Mutating a minibinder against a Desulfosarcina coiled-coil protein

The target was a coiled coil domain-containing protein from Desulfosarcina.

Target sequence: MSKRDLFVENLKRKLDGWNAELDRLEAKADAIDAQSRERYRTTVQEVKEQVQQLENKYLVLKNSTADAWQDLKSGFELAWQDFEAGAKAALKKVTGNKY

Starting binder sequence: DEEERRRRRQRRILRIMIEFLIIRLRSLLTQLDALDEDDEESKEKMERLNKKIESAIARIDALLEKGKGDNSMGPLAEKFEQLKKRYYRYKRKS

All structures and binding changes described here were predicted by computation, not observed in experiments.

The binder was altered by E19Q, and its predicted grip on the target loosened. Binder E19, in the first helix, had formed a salt bridge with target K57. Glutamine still lay against that lysine and hydrogen-bonded to it, but lacked the negative charge, which probably mattered. The starting design remained the incumbent, the best design so far.

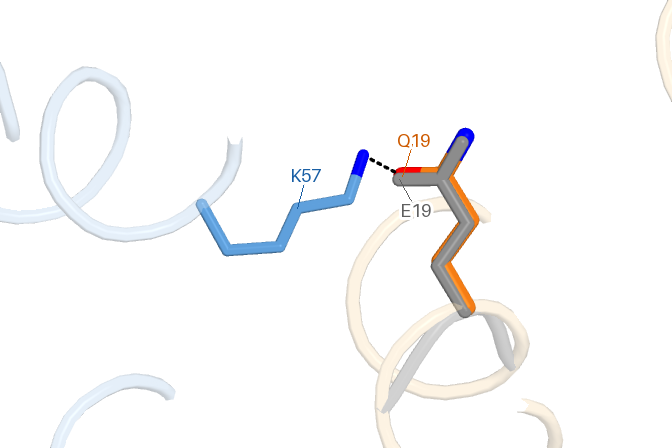
E19Q beside target K57, with the old side chain in gray, the new one in orange and the target in blue. In every panel, a dashed line is a polar contact in that particular model; the text goes by what most predictions agree on, which may be fewer bonds.

I23H gave what was likely a far poorer binder than the incumbent. The isoleucine had nestled against target Q53, L54 and A79. Histidine kept Q53 and L54, gave up A79, and reached F83 and Q50, hydrogen-bonding to the latter's backbone. A flat, polar ring seemed ill suited to this largely nonpolar spot.

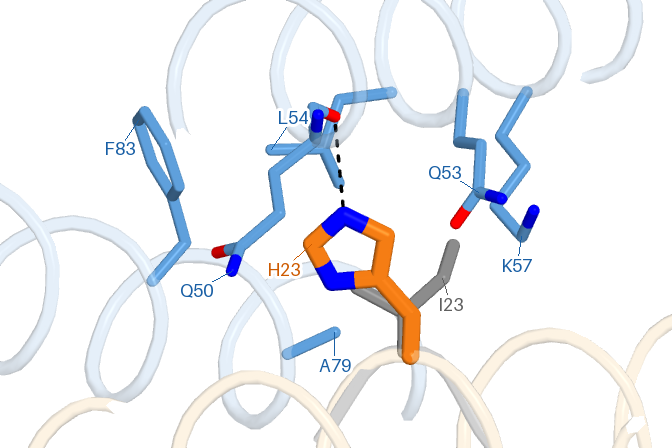
I23H among target Q50, Q53, L54, A79 and F83.

With E19I/R24Q, the incumbent was predicted to be by far the better binder. Binder R24, also in the first helix, had rested on target L78 and A79 and paired with D82, so this mutant removed the charges facing both K57 and D82. It could not be placed reliably on the target, leaving its contacts unknown.

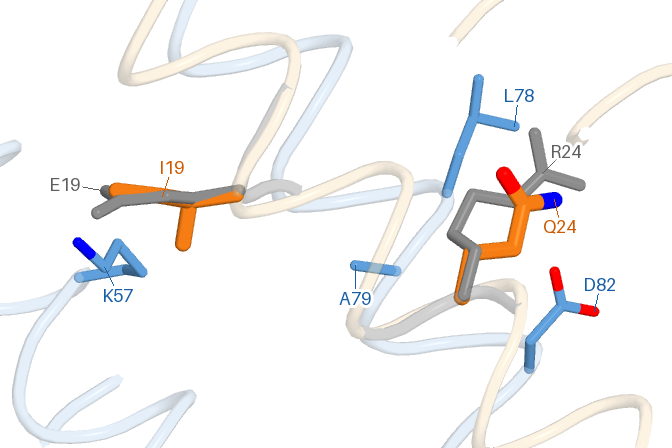
E19I/R24Q laid onto the earlier design's pose, with target K57, L78, A79 and D82.

R24M loosened the modelled grip greatly. Methionine touched target L78 and D82 but lost A79 and could form no salt bridge. Binder K52 paired with D82 instead, apparently without making up for the arginine, which offered both a greasy stalk and a charged tip.

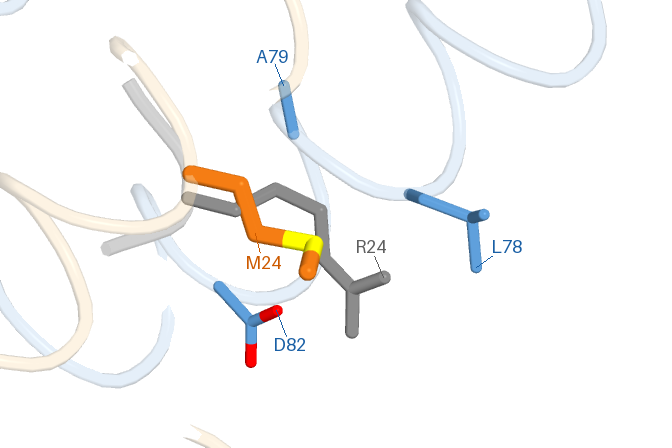
R24M with target L78, A79 and D82.

E19H yielded a binder expected to be poorer than the incumbent. Like glutamine, histidine leaned on target K57 and hydrogen-bonded to it without a salt bridge. That both neutral replacements fell short suggested that the charge itself was valuable.

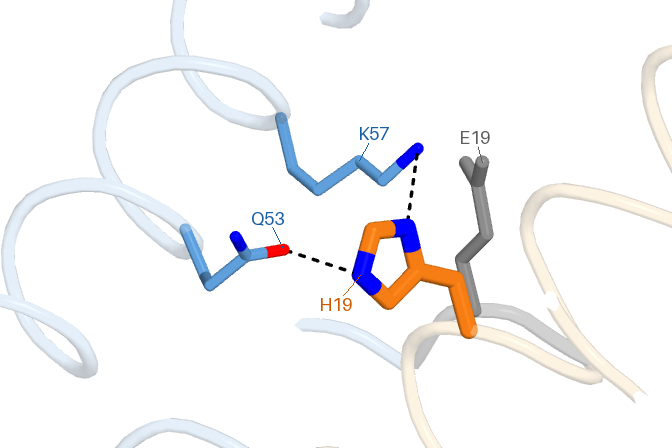
E19H with target Q53 and K57.

With I16T/F20L, the incumbent was outperformed in predicted binding. At these first-helix positions, threonine kept the isoleucine's contacts with target V60 and L72, while leucine kept the phenylalanine's with K57, G75 and F76, trading L72 for A79. Binder M17 settled against target D71 and L72, and R24 lay closer along D82. Meanwhile, binder I23 lost A79, and R26 lost its bonds to target E46 and Q53. Smaller side chains may have let the helix seat better, though neither mutation could be credited alone. This mutant became the incumbent.

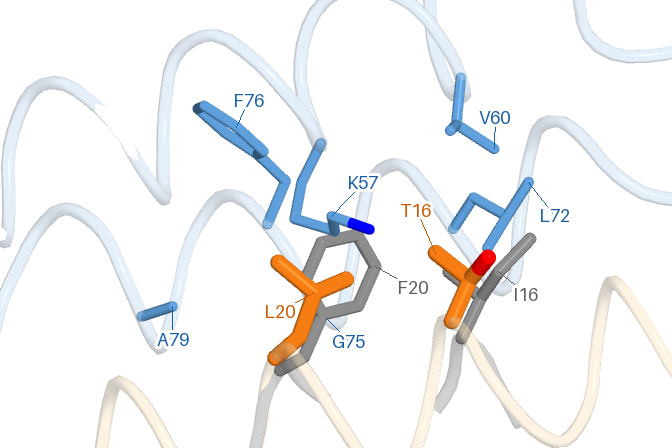
I16T/F20L with target K57, V60, L72, G75, F76 and A79.

The binder was then altered by I23A, which sharply weakened its computed hold. The pose changed, and alanine only grazed target G75 and L78, away from the isoleucine's place on Q53 and L54. Taken with I23H, this implied that the position needed a sizeable aliphatic side chain to anchor the helix.

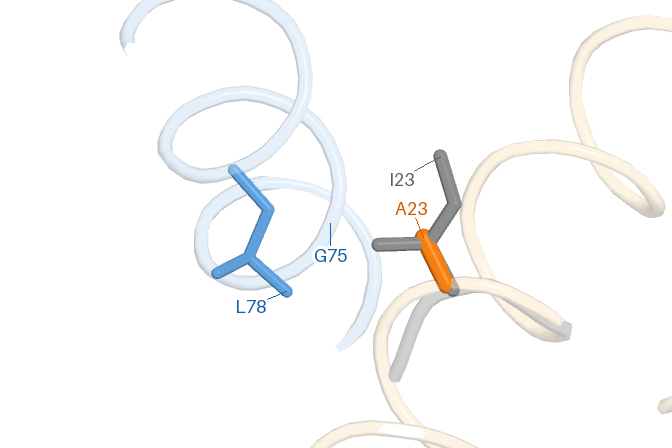
I23A with target G75 and L78, the old binder laid onto the new pose.

E19R/R24I made a binder that was likely much poorer than the incumbent. No trustworthy pose emerged. In the incumbent's arrangement, it would have set a positive charge beside target K57 and removed the one facing D82, and either could have done harm.

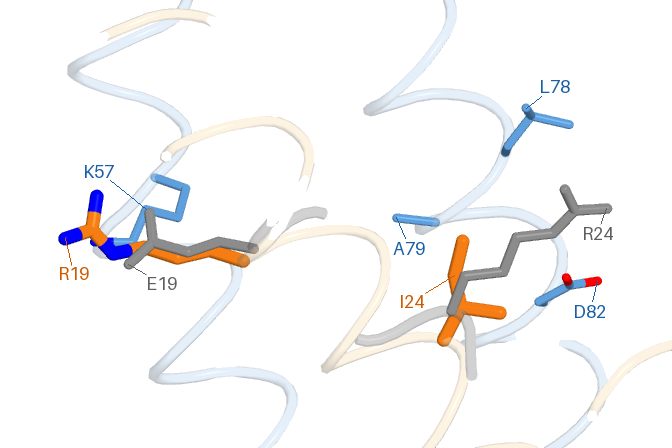
E19R/R24I with target K57, L78, A79 and D82.

With Q10R/E37P, the incumbent was roughly matched in predicted binding and stayed in place. Neither position 10, in the first helix, nor position 37, in a loop, touched the target consistently before or after. A salt bridge between binder K52 and target D82 disappeared at no evident cost.

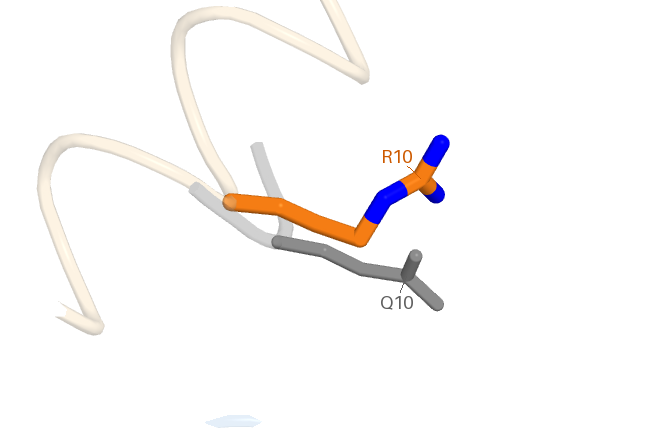
Q10R, with no target residue close enough to be drawn.

R9Q left the modelled grip about as it was and was not kept. The arginine, early in the first helix, had only brushed target T65 and D67, and glutamine brushed T65 alone. Such glancing contacts probably contributed little.

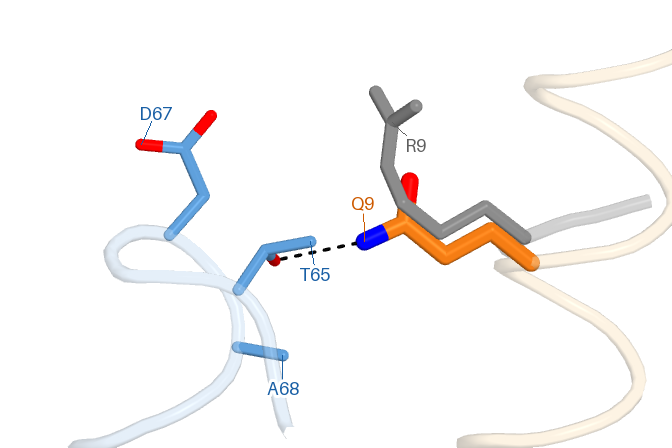
R9Q near target T65, D67 and A68.

R59E gave what was likely a better binder, and it became the incumbent. The position lay in the second helix, with no lasting target contact as either residue. Binder Q31 even lost a hydrogen bond to target D82, so the contacts did not explain the gain.

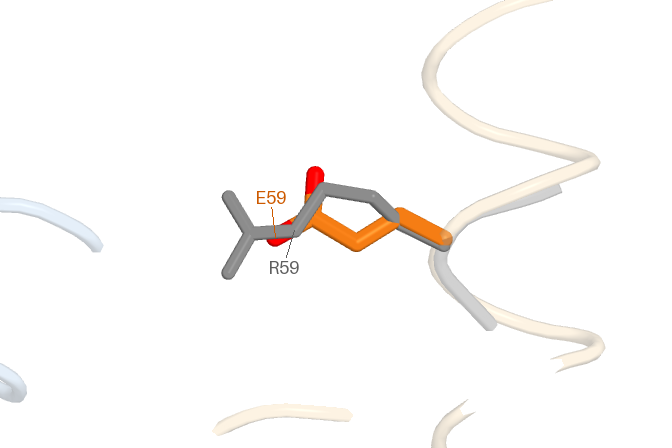
R59E, with no target residue near enough to be shown.

With S27G, the incumbent was surpassed in computed binding and replaced. The serine, in the first helix, had hydrogen-bonded to target Q50 and rested against D82, whereas glycine only skimmed D82, F83 and G86. Binder I23 regained target A79, and Q31 recovered its hydrogen bond to D82 while leaving G86. The bridge from binder K52 to D82 was lost. Glycine usually destabilizes a helix, but here removing the side chain may have let the neighbors fit more snugly.

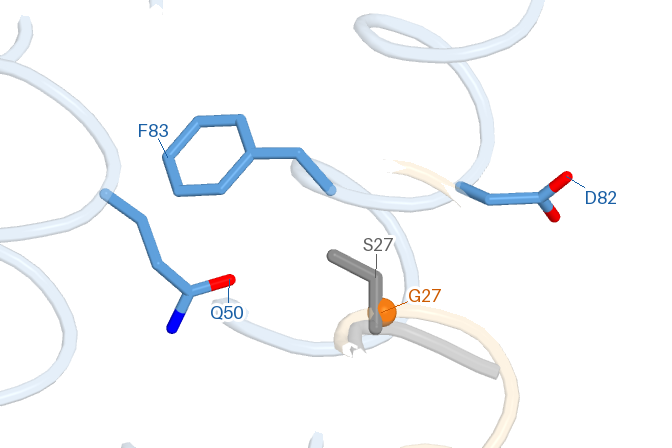
S27G with target Q50, D82 and F83.

The binder was altered by R24G, and its predicted hold weakened. Glycine lost the salt bridge and the contact with target L78, retaining only a faint touch on A79 and D82. Binder I23 and Q31 also gave up the contacts they had just recovered. Binder K52 paired with D82 and M17 reached target G75, but as with R24M, nothing appeared to replace the arginine.

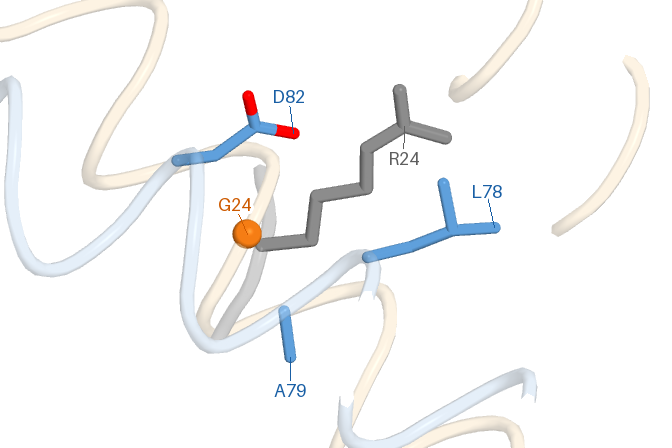
R24G with target L78, A79 and D82.

E19L/R24Q was expected to bind more poorly than the incumbent. Leucine still lay against target K57, and glutamine touched L78 and hydrogen-bonded to D82, but the salt bridges at both positions were gone. Binder L20 left K57 as T16 reached it, while binder R12 met target V60 and K52 paired with D82. The result fitted a need for the original charges, without showing which loss mattered more.

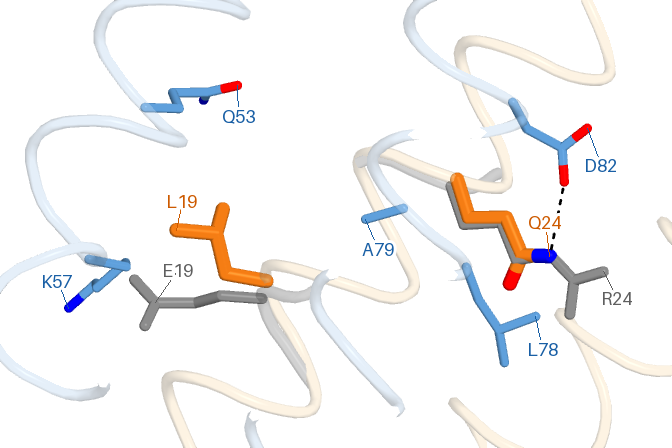
E19L/R24Q with target Q53, K57, L78, A79 and D82.

With M17L, the incumbent was about matched in the predictions and was retained. Leucine covered target D71 and L72 just as methionine had, suggesting that either medium-sized hydrophobic residue suited this first-helix position.

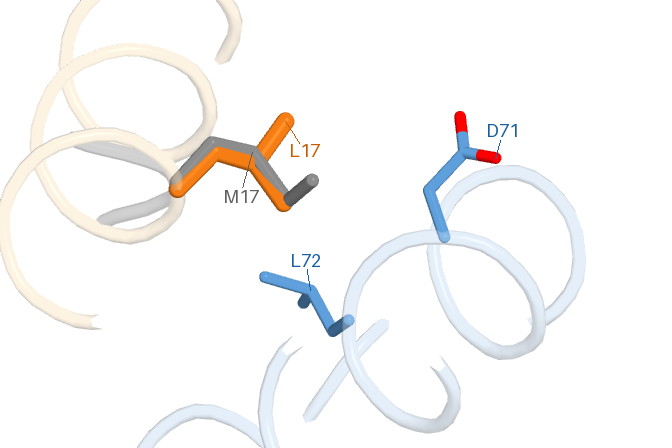
M17L with target D71 and L72.

M17L/R26N kept the computed grip roughly unchanged and was not carried forward. Leucine again lay against target D71 and L72. Binder R26, in the first helix, had paired with target E49 and leaned on Q50, while the shorter, neutral asparagine merely grazed Q50.

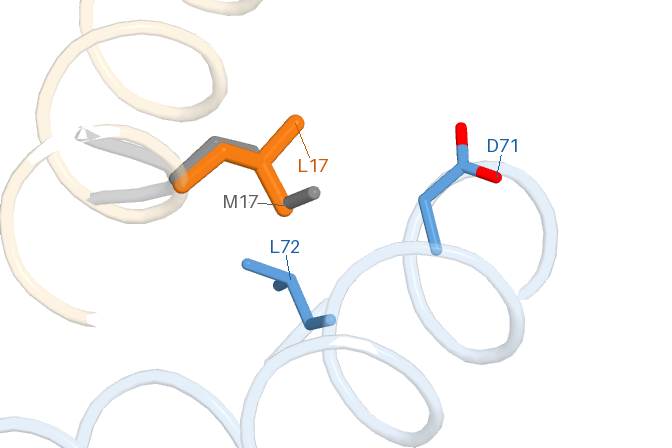
The M17L mutation of M17L/R26N, with target D71 and L72.

R26N alone was likely on par with the incumbent, which stayed. Asparagine again lost the salt bridge to target E49 and scarcely reached Q50. That bridge thus seemed dispensable, perhaps because water competed well for its charges.

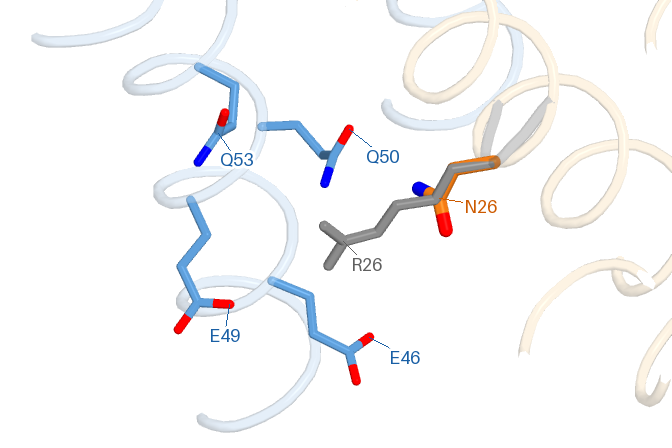
R26N with target E46, E49, Q50 and Q53.

The best design overall carried I16T/F20L/S27G/R59E. It was predicted to bind far better than the starting design, with a confidently modelled interface.

Final binder sequence: DEEERRRRRQRRILRTMIELLIIRLRGLLTQLDALDEDDEESKEKMERLNKKIESAIAEIDALLEKGKGDNSMGPLAEKFEQLKKRYYRYKRKS

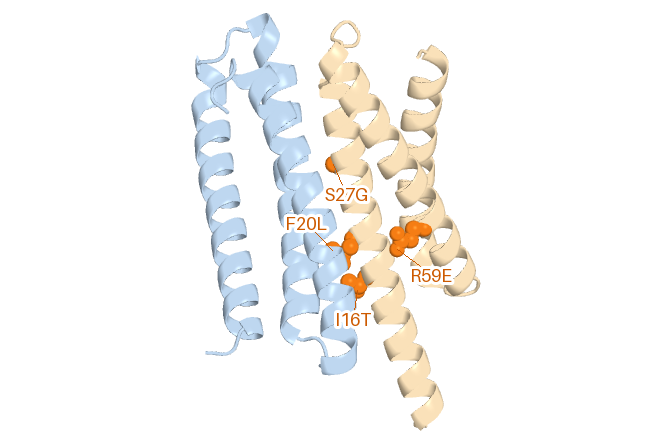
The whole final complex, with the target in pale blue, the binder in pale orange and the side chains that differ from the start as orange spheres.

Against this target, the predictions favored an interface carried by the binder's first helix. At its center they favored isoleucine at 23, against target Q53, L54 and A79. On either side they favored complementary charges: glutamate at 19 for target K57, and arginine at 24 to lie along L78 and A79 and pair with D82. Threonine at 16 and leucine at 20 were preferred, as a pair, over the target surface around V60, L72, G75 and F76. Glycine was preferred to serine at 27, and glutamate to arginine at 59, the latter for no visible reason.

Position 17 accepted methionine or leucine, and positions 9, 10, 26 and 37 tolerated the substitutions tried. Binder I13, L28, T30 and Q31 also touched the target but were never varied. The predictions argued against a tiny or polar residue at 23 and against giving up the charge at 19 or 24, even where a hydrogen bond took the salt bridge's place.